Scientist: How does a minibinder grip a site that mixes greasy aromatic side chains with polar loops and charges? The target is a bacterial pyrroline-5-carboxylate reductase catalytic N-terminal domain-containing protein.

Target sequence: MSSSTIAILGNGNVGTALAKGFAARGDRVVFGSRDTGGEKIRAALAAVPGSTAASLVDAARQADSAVIALPWASLKAALTPALADALAGKTVIDAVNPVDFSSGQPVLALGFTDSAGETAQRLLPRSLVVKAFNIITASHMVQPKLPDGEPDMFIAGNDAGAKAEVAAILRSFGWRSAIDLGGIEQARLLEPLAMIWIRYGFGNNHWTHGFSLLNRKPA

Starting binder, 94 residues: MDVEKLLERDGASNEPVELKDLKGSGQEILREKRKGDFLFLVVRYRGKIKLVVAKELEDGTYRVALVRRPESPDEVTPSTIRALSAELIFSEAF

This is the structural model for those sequences.
């Protein structure tokens, strides 16, 4: 019995990894794409048996909740007023890191007094945006067991019910934590934390690392 | 994957190919640069100029990460290659 329908907006490694997690728990996955006939969407469909593909808007209309797994450069063009209408009242997980590579080094495209999480929330003003999943490699977003420990996940968003829903998703994916940092403006902390993850990855050619909060207060 | 299909249609493929097929599928190699595990080729195929980016796998075969038209004649400059390789490394990890 499927408990919900999830729109995955994006067909890269993040979108595919999260889609596998939702499918494994019995959810119906609809990939949203601007090119439903392309090679990337075909690869995503093959990786997630039982999934379907539709336009961004049609995927969102079918769904109970959605994930934004688009590149930062695509975000503003993808989050149209029509998509905002289709996502009204729904929980939207924002996994986007606003990374700019044009200088030859990964840098934040914005920060300090703004964030990609806040950008998504402004573009989707009637949606319940929750920042999550942005600080770990795609392959460890589901079943995050590392050789020397379990990483922690942090979330941010303005709606307590939506954060509770995302925390439940995280638990179902095997996360030991969903550490709530507060409102969506706390994405201003999580996106720089992702930059530390990225800096380590490039500096060490090692991408399966993660962060743990030591001596974490028990639930 | 048939490299000629990618040269005709653009895109990417997860199917490994040998270097000889990557370079020898009916195209003229105009420029070749390597950055880390990535090989950048500017080719002429049936009168069209294409940018081909391929990642070398551990077994010495390649995965074609990108085929498209260059947006400008200088797209394959050292700075553009650096930016593209960083973005591709990140997108494979994240």

Colleague: It must bury hydrophobic surface while leaving polar groups with partners. All structures and binding effects here are computed predictions, not experimental findings.

Scientist: What does R82E do, in the binder's third helix?

Colleague: Predicted binding is unchanged. Either side chain only grazes target G104, so charge seems unimportant here. The starting design remains the incumbent, the best so far, on which each trial builds.

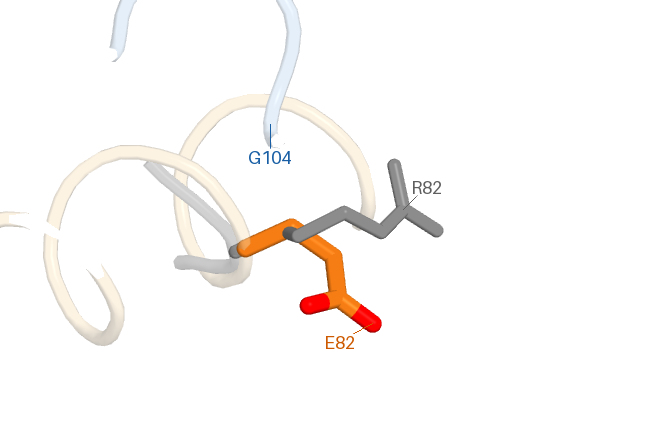
R82E beside target G104, with the old side chain gray, the new one orange and target residues blue. Each close-up shows one of several predicted models, with close polar atoms joined by dashes; some don't hold up in repeat predictions, and the text doesn't count them.

Scientist: And F90Y, along that helix?

Colleague: It is predicted to improve binding and joins the incumbent. The ring still rests against target F101 and I198, while its new hydroxyl hydrogen-bonds to target N97. Tyrosine plausibly suits this boundary between greasy and polar surface.

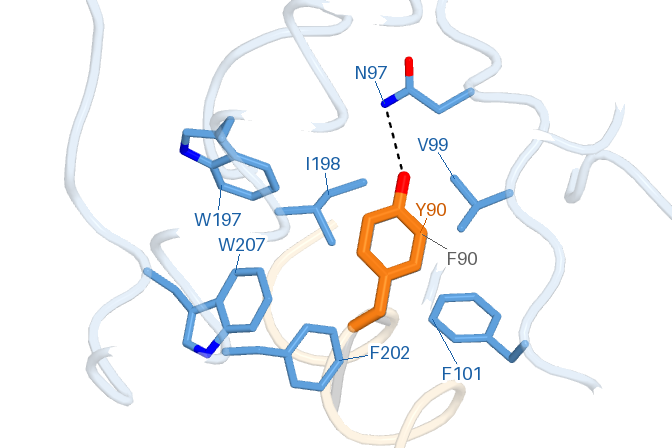
F90Y among target N97, F101, I198 and their neighbours.

Scientist: R9N, in the first helix?

Colleague: The swap is predicted to be harmless, but isn't kept. Arginine sits near the target's similarly charged R42, whereas asparagine makes no lasting contact. Any repulsion removed appears minor.

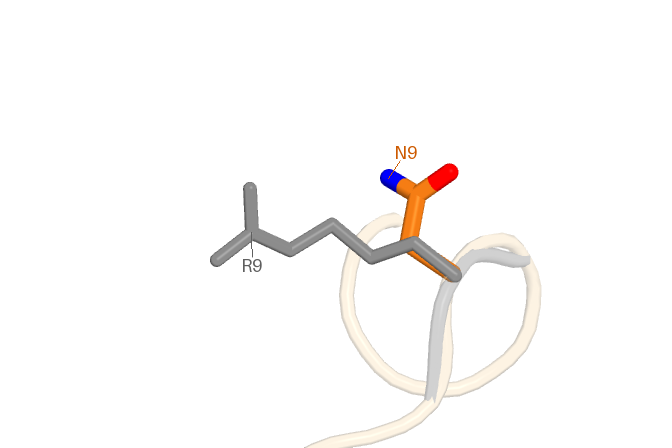
R9N, with the old binder overlaid on the new pose and no target residue close enough to draw.

Scientist: What about A93F, near the binder's tip?

Colleague: It is predicted to be tolerated. Both residues touch target W207 and hydrogen-bond through their backbone to target T137 and A138. Nearby contacts shuffle, and binder Y90 loses its hydrogen bond, suggesting that bond is dispensable in this variant. Alanine stays.

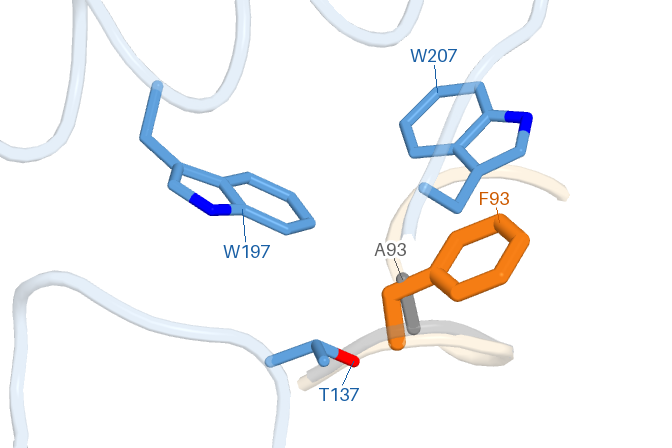
A93F with target T137, W197 and W207.

Scientist: And R82P?

Colleague: Predicted binding is unchanged, so arginine stays. Proline also just brushes target G104. Binder K35 and D37 gain contacts with target F202 and N205, respectively, perhaps offsetting packing lost by binder A86 and I89.

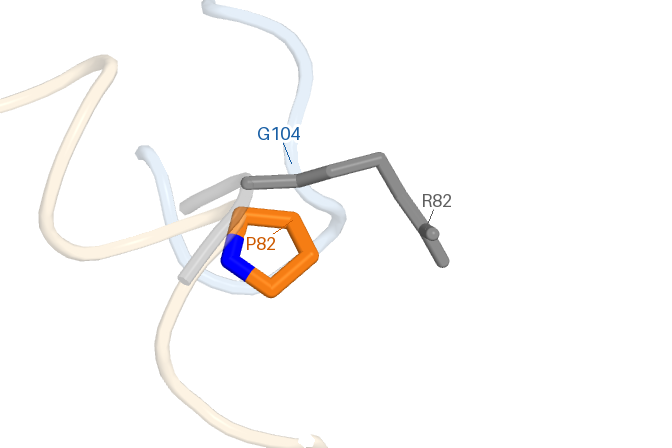
R82P beside target G104.

Scientist: How does E92L fare, late in the third helix?

Colleague: It is predicted to impair binding and is dropped. The backbone hydrogen bond to target N13 survives, and the tip's bonding to target A138 shifts from binder A93 to F94. These contacts don't clearly explain the loss.

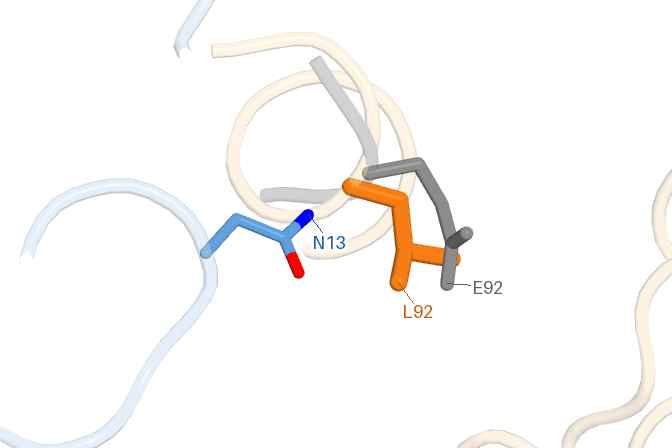
E92L beside target N13.

Scientist: Suppose a trial pairs E15V, in a loop, with F94Y, at the terminus?

Colleague: Predicted binding is reduced, and neither is kept. Position 15 stays clear of the target. F94 nestles among target V14, N134, M141 and W197, but tyrosine instead meets target A69, L70, P71 and V96, hydrogen-bonding to the backbone of A95 and N97. Its hydroxyl may favor a different seat, though the swaps aren't tested separately.

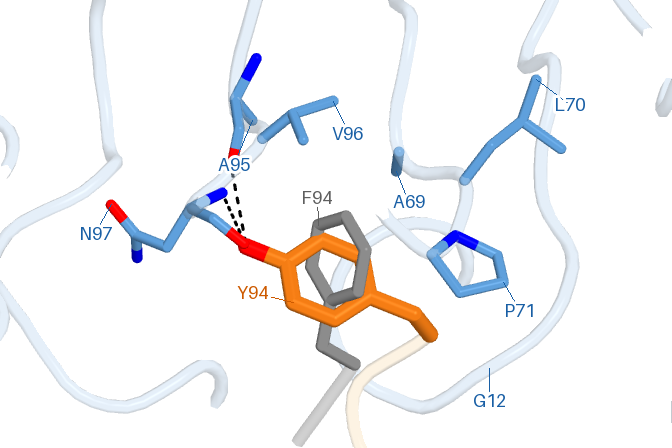
F94Y near target A69, L70, P71, A95, V96 and N97, with the old binder overlaid on the new pose.

Scientist: What about F94P?

Colleague: It is predicted to be severely damaging, and the incumbent stands. The ring's contacts give way to a binder that cannot be placed reliably, suggesting that phenylalanine anchors the interface.

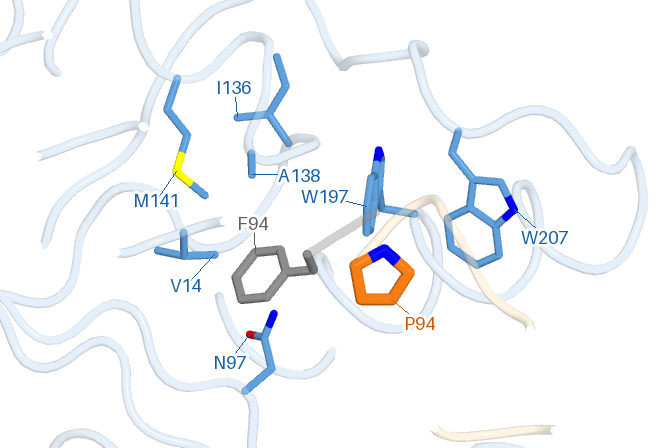
F94P overlaid on the earlier pose, near target V14, M141 and W197.

Scientist: G11D, in the loop after the first helix?

Colleague: This is predicted to boost binding and is carried forward. Glycine has no persistent partner, while aspartate lies against target G38 and E39 and hydrogen-bonds to E39's backbone. Binder L6 now touches E39 too, and binder R9 leaves target R42 to meet target G37 and form a salt bridge with D35. Together these probably outweigh placing aspartate near the negative D35.

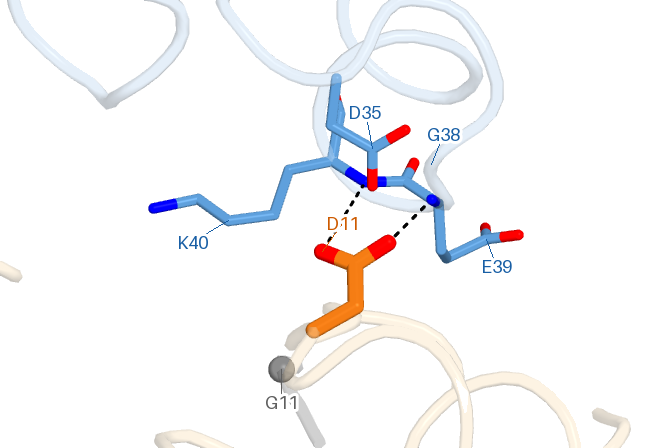
G11D with target D35, G38, E39 and K40.

Scientist: And A12P together with F94P?

Colleague: Predicted binding is sharply reduced, so both are discarded. Loop position 12 touches target K40 either way. P94 trades the ring's packing for backbone hydrogen bonds to target S139. Given its effect alone, F94P is the likelier cause.

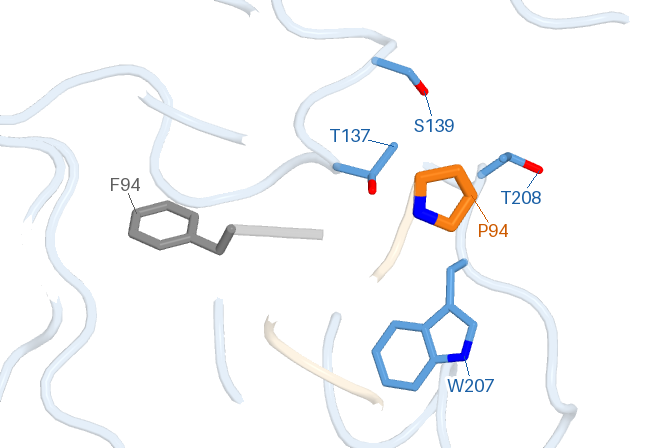
F94P near target T137, S139, W207 and T208, with the old binder overlaid on the new pose.

Scientist: V3L in the first helix, with P70V in a loop?

Colleague: The pair is predicted to be advantageous, and both enter the incumbent. Neither position holds onto the target before or after, so contacts don't explain the gain, and neither swap can be credited alone.

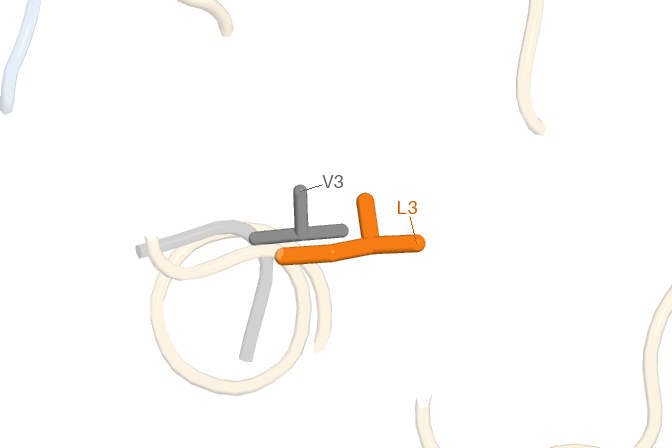
V3L, with no target residue close enough to draw.

Scientist: What does D11P do?

Colleague: It is predicted to diminish binding, so aspartate stays. Proline merely skims target E39, lacking a side chain that can hydrogen-bond to its backbone. Binder R9 also loses its salt bridge to target D35.

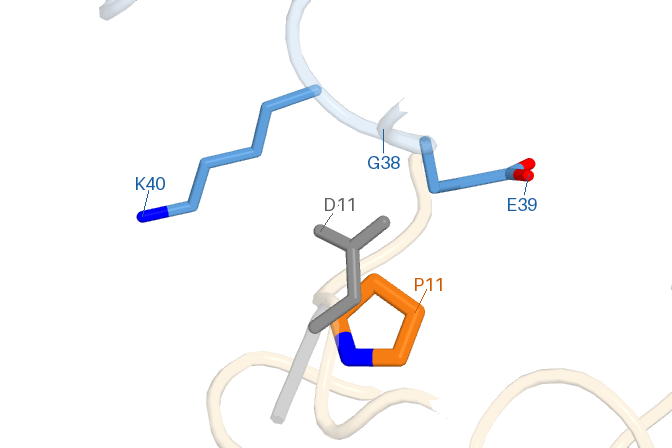
D11P with target G38, E39 and K40.

Scientist: E87L with E92Q, both in the third helix?

Colleague: Together they are predicted to be very harmful and are dropped. Position 87 still touches target F101, and position 92 keeps its backbone bond to target N13. However, binder Y90 loses its bond to target N97, and binder F94 loses target M141. The tip may sit less well, but neither swap is isolated.

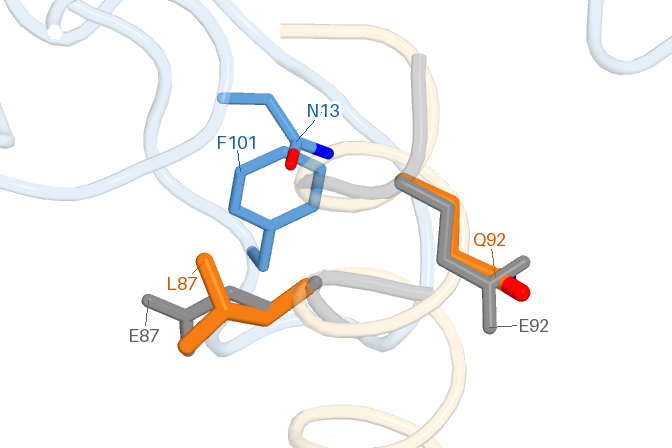
E87L and E92Q with target N13 and F101.

Scientist: How about D11Y?

Colleague: Predicted binding is reduced, and the incumbent holds. Tyrosine hydrogen-bonds to target D35 and lies along G37 and G38, but gives up the backbone bond to target E39. Binder L6 and R9 lose contacts too, perhaps displaced by the ring.

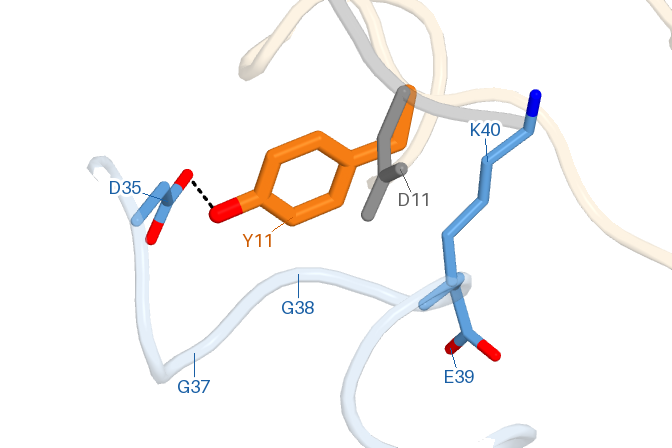
D11Y with target D35, G37, G38, E39 and K40.

Scientist: And D11R?

Colleague: It is predicted to impair binding and isn't kept. Arginine forms a salt bridge with target D35, but binder R9 loses its own, and the bond to target E39 disappears. Fitting the backbone apparently matters more here than matching charge.

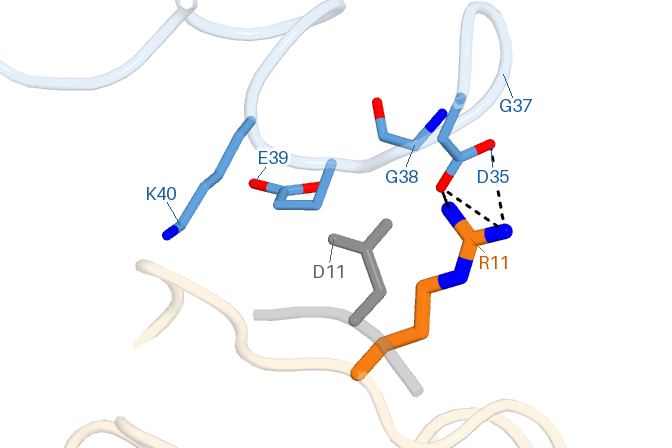
D11R with target D35, G37, G38, E39 and K40.

Scientist: What of D11W plus F94Q?

Colleague: They are predicted to diminish binding greatly, and neither stays. Tryptophan hydrogen-bonds to target D35 instead of E39. Glutamine keeps target V14 and makes backbone bonds to T137 and A138, but loses packing against N97, N134, M141 and W197. Both swaps may contribute.

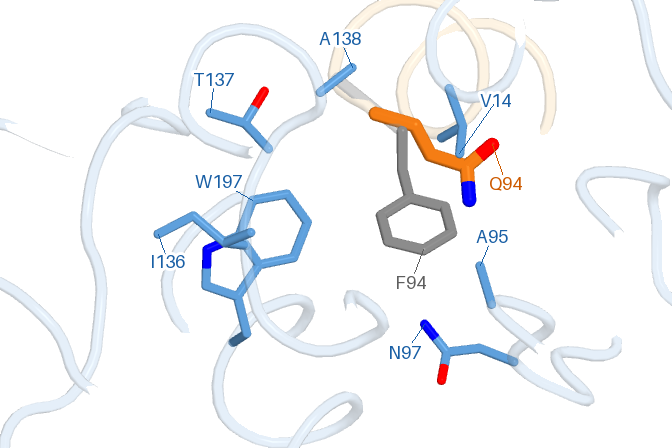
F94Q among target V14, T137, A138, W197 and their neighbours.

Scientist: D11Y combined with E87M?

Colleague: The combination is predicted to be harmful and is set aside. Methionine keeps glutamate's contact with target F101, while tyrosine again bonds to target D35 instead of E39. This resembles D11Y alone, so it says little about methionine.

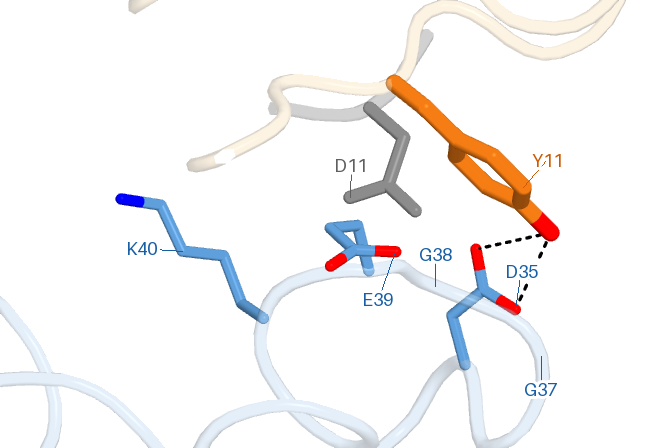
D11Y in the paired variant, with target D35, G37, G38, E39 and K40.

Scientist: And K5D, in the first helix, with Y90V?

Colleague: Predicted binding is greatly reduced, so both are dropped. Position 5 goes from no partner to grazing target R42. Valine touches target F101, I198 and F202 but cannot replace the hydroxyl's bond to N97, and binder A86 loses its packing. Removing the ring is the likelier cause, though this trial doesn't isolate it.

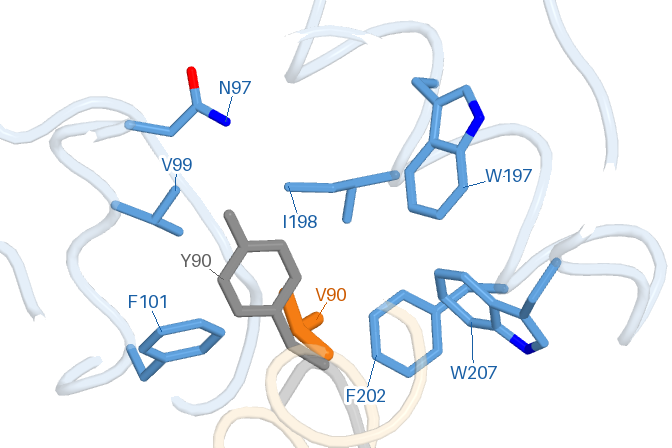
Y90V among target N97, F101, I198, F202 and their neighbours.

Scientist: Which design comes out best overall?

Colleague: The incumbent carrying V3L, G11D, P70V and F90Y. Its predicted binding is far better than the start's, and its interface is modelled with confidence.

Its sequence: MDLEKLLERDDASNEPVELKDLKGSGQEILREKRKGDFLFLVVRYRGKIKLVVAKELEDGTYRVALVRRVESPDEVTPSTIRALSAELIYSEAF

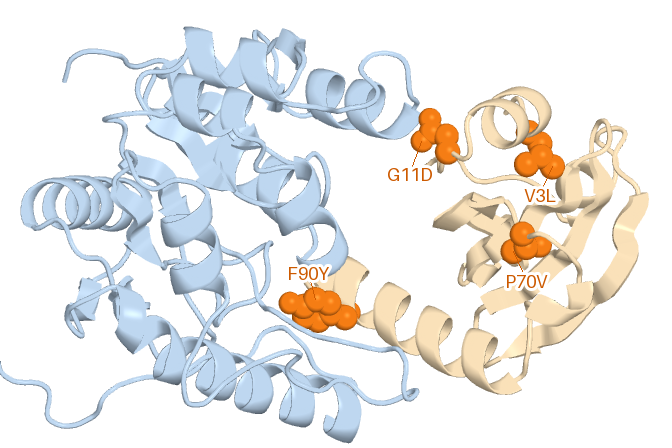
The final complex, with the target pale blue, the binder pale orange and side chains that differ from the start as orange spheres.

Scientist: So what does this target want from a binder?

Colleague: The predictions favor two patches. In one, the binder's third helix and tip supply aromatics: phenylalanine at 94 against target V14, M141 and W197, and tyrosine at 90 between target F101, I198 and N97. Binder A86 and I89 add hydrophobic packing, while the backbone of positions 91 to 93 bonds to target N13, T137 and A138.

In the other, they favor aspartate at binder position 11, a short hydrogen-bond acceptor for the backbone of target E39, with binder R9 pairing with target D35. Away from the interface, they prefer binder L3 and V70 as a pair.

They tolerate the swaps tried at 82 and 93, but disfavor replacing F94, putting proline or a large side chain at 11, and variants that shrink Y90 or give up E92.